Substitutions in a minibinder against the co-chaperone HscB

The target is a homolog of the co-chaperone protein HscB from Gammaproteobacteria.

Target sequence: MDLSRDYFELFQLPRVFDVETSLLAERYRALQQQVHPDRFAGATDQEQRLAMQYATYVNEAYATLRAPLARAIYMLDLAGRDIRENPALDPAFLMEQIELREDLEALEAKGQGTEAEADAERFMARLDDGIAALEVEFSGAMSGAALEGAAPEGGDTALDAAEQSVYKLQFLHKLRAEASAVEERLLGY

Starting binder sequence: DEPLNDKQEEELIKKLVGHLRLIKDPKTSNADKPALARIIKREFPKLNLASQQKVALEFYKIFIQ

Here is the predicted structure of the unmutated complex.
């Protein structure tokens, strides 16, 4: 059992952002059957501990690859980019996020009603469209980094773009959660 | 429209970061948050690029970390 393999290798998947989620789930279930406690009932204490370590590793790998944002962060880590280390944020991004937050605050101020419900749905769709677009940009940037790996500086530019997409995704996911809470209040929940 | 001096830059950074913290703070009245956002929108462009980068980094720390 090798706990140092990358998660894509563990599930025998290509290292690309666009993961086939049904295949991922199928391979996760197959690995879970191999480490089921019943298969180690007669094993030594050390063998049982190693099997438990491996099961934890398999579960962590699945949790990471099944979630697009976690998957993206993991892919950057594999490329040597820790997004928590010295984040390099584009200042124009702050302005974009402040405008989105102002729009959310204006929506919340409207109170309950049919027009407020429609506006909330439009705002949520706008956030979902933005998330989807950033995921496409991330996928493209990571594909570009792989191709530009033969050109020393080209890969860094693509990885820089991929990092910016992840910073933006983190903000949109936070805003999406806040917007969902606002929508519940507007619907009277 | 004179450029800000170093002291004015630093004081404006502190002001804008303070406003960001207030927007994040659940104790801040929702009625007050739009005015805070409008102040950030108006004042942020007055900062030089290095100061803008500092505010953007604090924004990330406040809202993401």

Every structure here is a prediction, and every binding outcome is inferred from those structures rather than measured.

The first variant is F44Y/F59Y. In the starting binder, F44 on helix 2 rests against target residues P91, L94 and M95, while F59 on helix 3 meets target L94, Q97, I98 and F171. The pair is predicted to strengthen binding, and this variant becomes the incumbent, the design that further substitutions are made in and compared with. Y44 hydrogen bonds to the backbone of target P91, and Y59 to target R101. Tyrosine probably suits this surface because its ring covers nonpolar side chains while its hydroxyl reaches nearby polar groups, although this comparison cannot divide the credit.

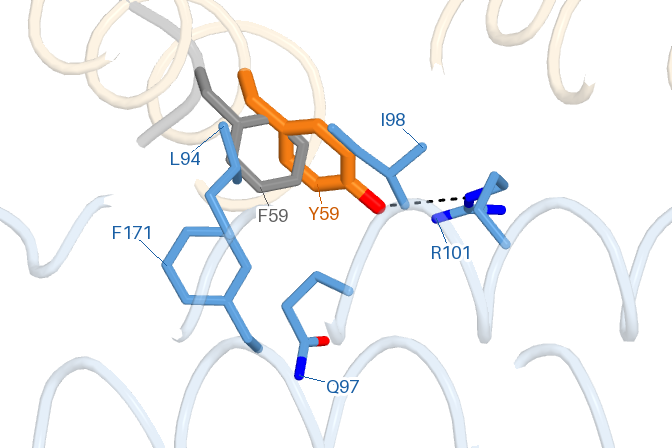
F59Y beside target L94, Q97, I98, R101 and F171, with the old side chain in gray, the new one in orange and target residues in blue. The close-ups each come from a single predicted structure, whose polar contacts are dashed; some don't hold up in repeat predictions, and the text doesn't count them.

Y44F/Q53Y removes the hydroxyl that bonds to target P91 and replaces a helix 3 glutamine that only grazes target L89 and P91. The variant scores far below the incumbent. F44 and Y53 both touch target P91, but position 44 loses its hydrogen bond and its contact with target I98, and binder Y59 loses its bond to target R101. The disturbance seems to spread across the interface, and from this pair alone it cannot be assigned to either substitution.

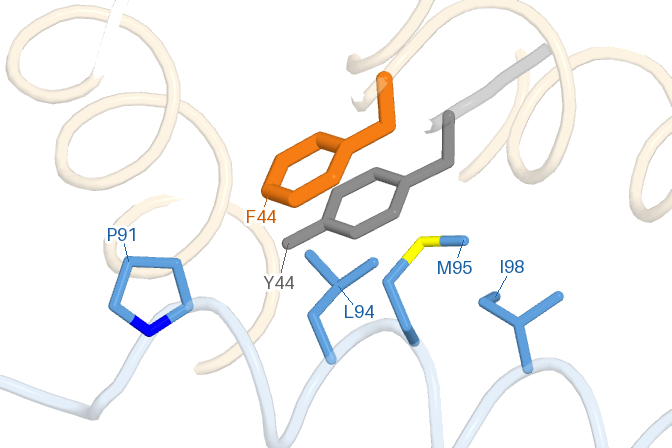
Y44F with target P91, L94, M95 and I98.

In K33R/A56T, the helix 2 lysine lying against target E105 becomes arginine, and the helix 3 alanine nestled against target L89 and L94 becomes threonine. Predicted affinity decreases. R33 still meets target E105, but T56 touches only L89 of the two target leucines, and helix 2 loses contacts with target I98, A106 and E108. A branched threonine may fit poorly in the alanine's space, or the larger arginine may shift its helix.

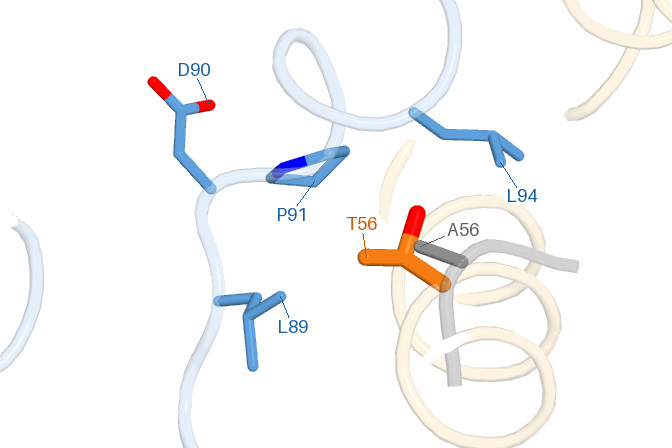
A56T with target L89, D90, P91 and L94.

K33Q/F63Q puts glutamine in place of both the lysine beside target E105 and a helix 3 phenylalanine that leans on target R101. The predicted effect is strongly negative. The binder can no longer be placed reliably on the target, so there are no new contacts to interpret. Losing a positive charge next to an acidic stretch of the target is a plausible cause, but the aromatic ring is removed at the same time.

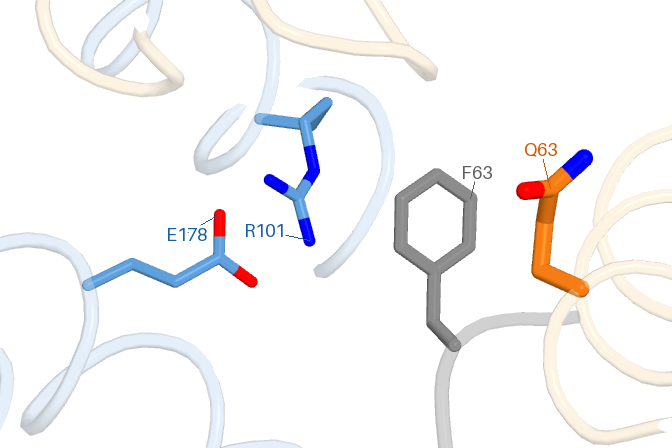
F63Q superimposed on the incumbent's pose, with target R101 and E178.

L57T shortens a helix 3 leucine that touches N86 in a target loop. This variant is predicted to bind worse. T57 keeps that contact, while binder Y44 loses its hydrogen bond to the target backbone, a difference that need not be the cause. Threonine branches close to the main chain and favors helices less than leucine does, so it may unsettle helix 3.

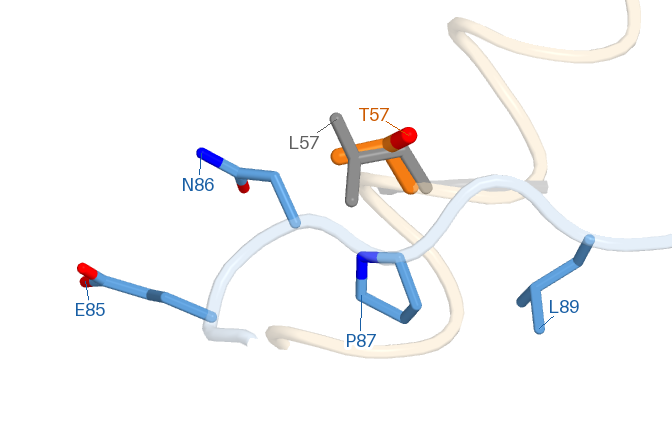
L57T with target E85, N86, P87 and L89.

Q53Y now appears alone, replacing the glutamine that brushes target L89 and P91. Predicted affinity is essentially unchanged. Y53 spreads over target A88, L89 and P91, but binder Y44 loses its hydrogen bond and binder A56 parts from target L89, so gains and losses may cancel. This variant differs from Y44F/Q53Y only at position 44, which points to Y44F as the source of that large drop, at least when Y53 is present. Since both variants lack the bond to target P91, that bond alone cannot explain the advantage of tyrosine.

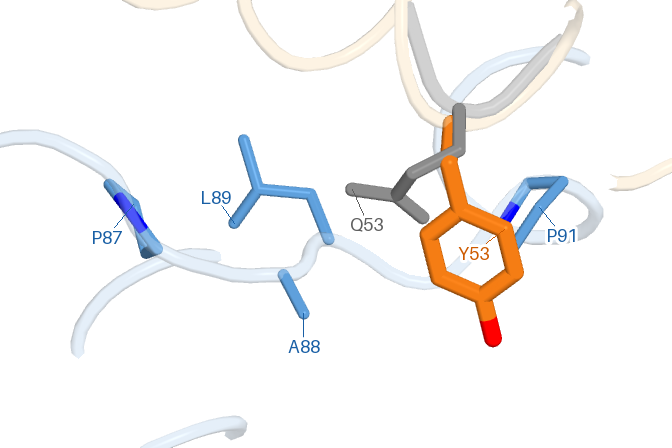
Q53Y with target P87, A88, L89 and P91.

Y44M/A56L changes two residues facing the same nonpolar patch. Y44 bonds to target P91 and covers target L94, M95 and I98, while A56 sits against target L89 and L94. Predicted affinity decreases sharply. L56 reaches target L89, P91 and L94, but M44 retains only target M95, and binder N30, P34 and P45 each lose a contact. A flexible methionine probably replaces the broad ring poorly, and the bulkier leucine may also hold the two surfaces apart.

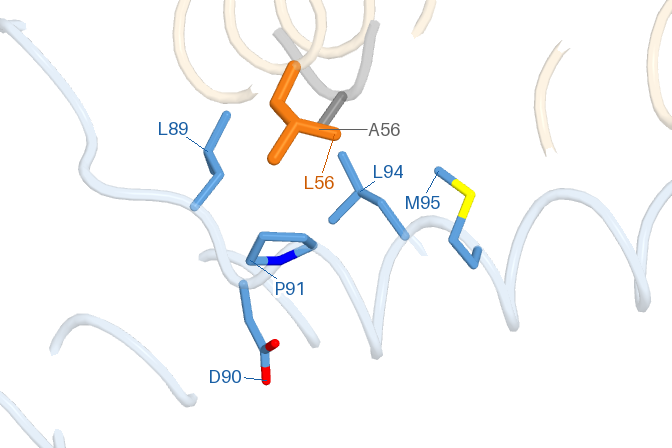
A56L with target L89, D90, P91, L94 and M95.

P34I replaces a helix 2 proline that touches target E105 and A106. The variant scores above the incumbent and takes its place, so I34 is carried forward with Y44 and Y59. Isoleucine meets the same two target residues, but the surrounding contacts adjust. Binder N30 gains a hydrogen bond to target E105, binder K41 reaches target I98 as Y44 leaves it, and binder Y59 picks up target Q97. Proline lacks the amide hydrogen used in helical bonding, so replacing it may let helix 2 settle more regularly against the target.

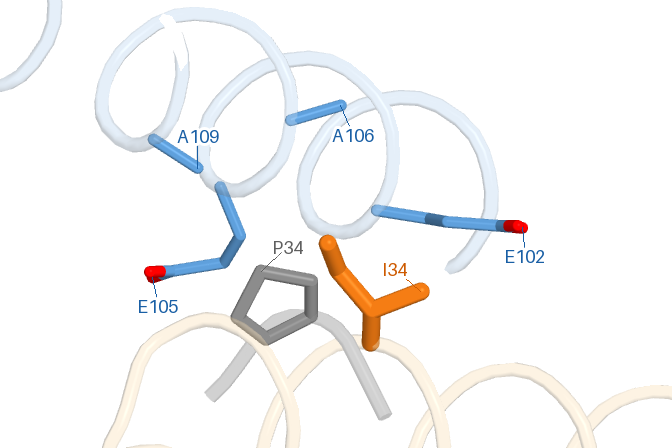
P34I with target E102, E105, A106 and A109.

Q53Y is next made in the new incumbent, where Q53 hydrogen bonds to the backbone of target L89 and touches target P91. The predicted effect is neutral, and glutamine stays. Y53 again covers target A88, L89 and P91, at the cost of the glutamine's bond, the bond from binder Y44 and the contact between binder A56 and target L89. The larger ring appears to exchange one set of interactions for another of similar worth.

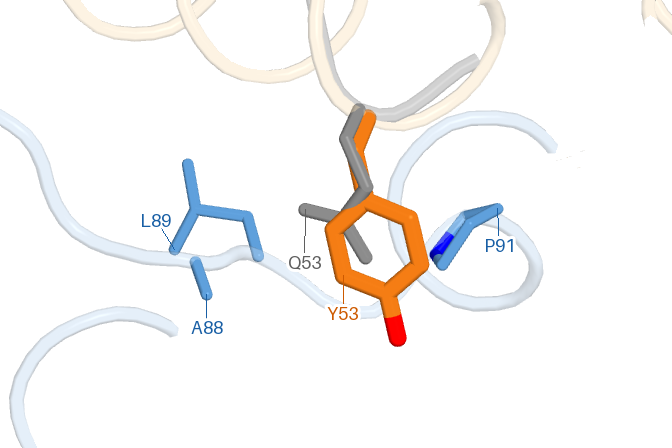
Q53Y with target A88, L89 and P91.

V55E/L57F alters two helix 3 residues, a valine in marginal contact with target L94 and the leucine beside target N86. The pair is predicted to weaken binding greatly, and no trustworthy arrangement of the complex emerges. Glutamate may bring a charge into nonpolar surroundings, or phenylalanine may crowd the target loop, but there are no contacts with which to test either idea.

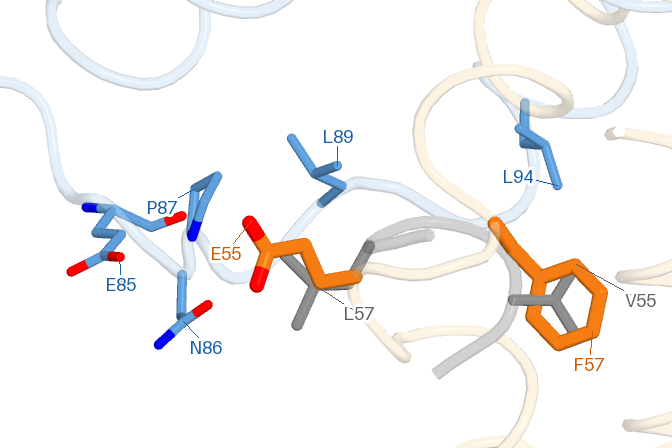
V55E/L57F superimposed on the incumbent's pose, with target E85, N86, P87, L89 and L94.

L57Q/Y59F changes the same leucine next to target N86 and removes the hydroxyl through which binder Y59 bonds to target R101. The variant scores about level with the incumbent and is not adopted. Q57 hydrogen bonds to the backbone of target N86 and P87, and F59 stays against target L94, Q97, I98 and F171. Binder K33 gains a salt bridge to target E105, while binder Y44 loses its hydrogen bond. Either the new polar contacts offset the losses, or the ring at position 59 matters more than its hydroxyl.

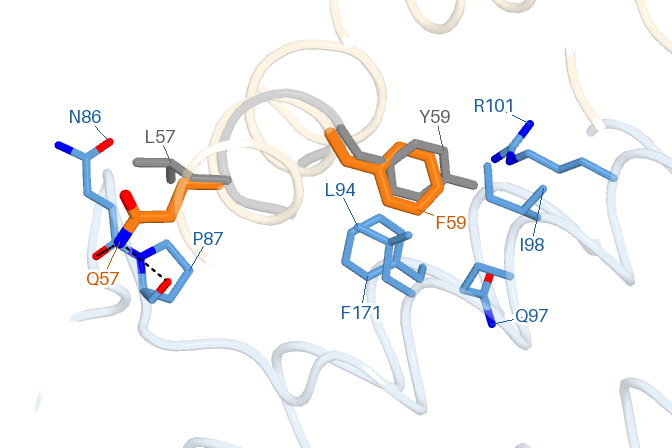
L57Q/Y59F with target N86, P87, L94, Q97, I98, R101 and F171.

K33E/Q65S reverses the charge beside target E105 and shortens the binder's terminal glutamine, which hydrogen bonds to the backbone of target E85. The variant is predicted to bind far worse, and its position on the target is too uncertain to describe. Repulsion between binder E33 and target E105 is a reasonable explanation. Variants carrying arginine, glutamine and glutamate at position 33 all fall behind, although each includes a second substitution.

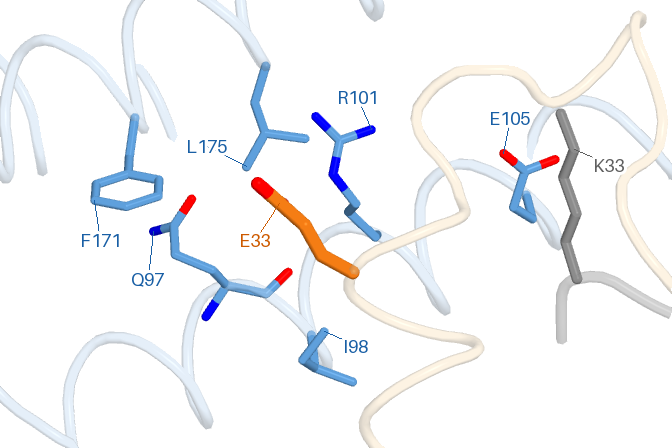
K33E superimposed on the incumbent's pose, with target residues including I98, R101 and E105.

I40Q/F63A replaces a helix 2 isoleucine touching target I98 and the phenylalanine against target R101. Predicted affinity hardly moves, and the incumbent stands. Q40 still meets target I98, and A63 touches target F171. Binder K24 forms a salt bridge with target E178 and trades one like-charged target neighbor, K174, for another, R101. Neither large nonpolar side chain seems essential in this combination, which casts more suspicion on the loss of lysine in K33Q/F63Q.

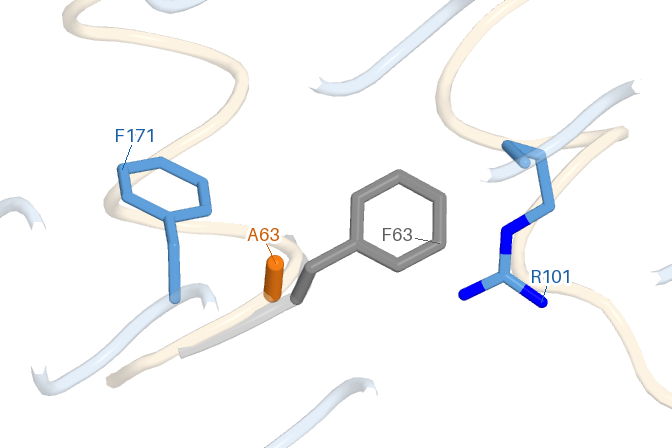
F63A with target R101 and F171.

D1S changes the binder's first residue, which lies in a loop and makes no lasting contact with the target. The variant scores about the same as the incumbent and is not kept. Serine also stays clear of the interface, which probably explains the indifference.

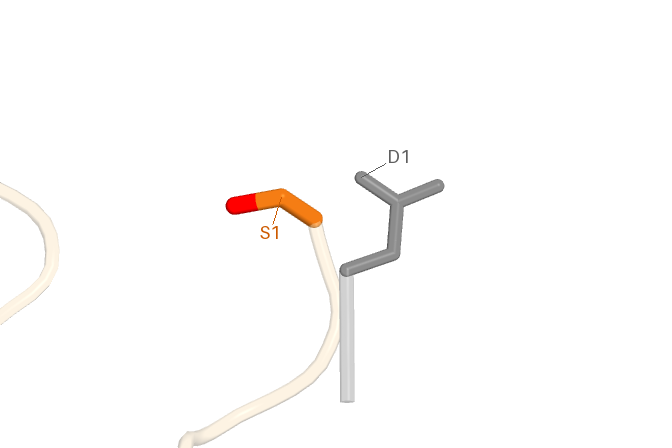
D1S, with no target residue near enough to draw.

I34V trims one carbon from the helix 2 isoleucine that meets target E105 and A106. The variant is predicted to bind about as well as the incumbent, and isoleucine is retained. Valine touches both of the same target residues. This suggests that the benefit of P34I comes more from removing proline than from the exact size of its replacement.

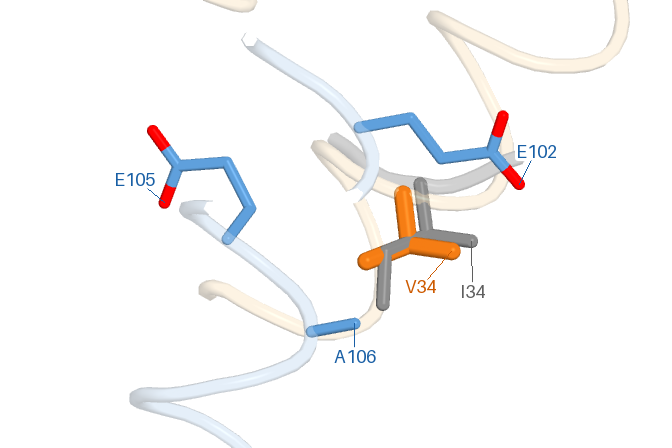
I34V with target E102, E105 and A106.

The best design overall is P34I/F44Y/F59Y, which scores far above the starting binder and has a confidently predicted interface.

Final binder sequence: DEPLNDKQEEELIKKLVGHLRLIKDPKTSNADKIALARIIKREYPKLNLASQQKVALEYYKIFIQ

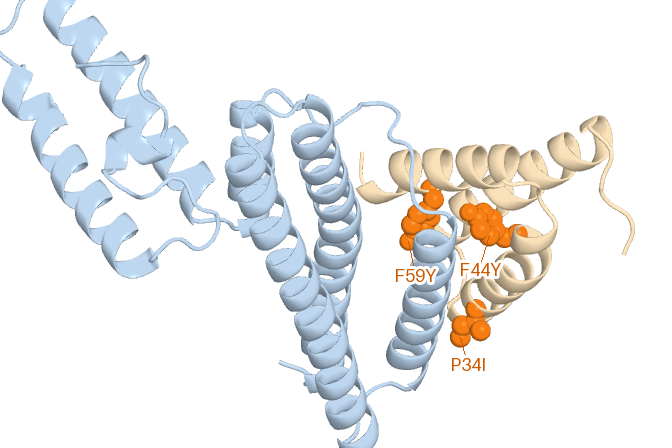
The whole final complex, with the target in pale blue, the binder in pale orange and the substituted side chains I34, Y44 and Y59 as orange spheres.

The predictions favor a binder that covers the target's nonpolar surface with aromatic rings. Position 44, facing target P91, L94 and M95, does best with tyrosine. Position 59 sets a ring against target L94, I98 and F171, either as tyrosine or, alongside L57Q, as phenylalanine. Binder Y60 and I64 extend this surface to target Q170 and F171, although neither is varied here.

Along the target's acidic helix, the favored designs present positive charge, with K33 beside target E105 and the unvaried R38 and K41 forming salt bridges to target E102. At binder position 34, isoleucine or valine is preferred to proline. Near the target loop, the predictions favor keeping a small alanine at 56 and a helix-forming residue such as leucine at 57, while tyrosine at 53 adds nothing. Positions 40 and 63 tolerate glutamine and alanine together.

The clearest things to avoid are threonine at 57 and the loss of tyrosine at 44. Replacing K33, enlarging A56 and combining glutamate at 55 with phenylalanine at 57 also accompany weaker predicted binding, though that evidence comes only from paired substitutions.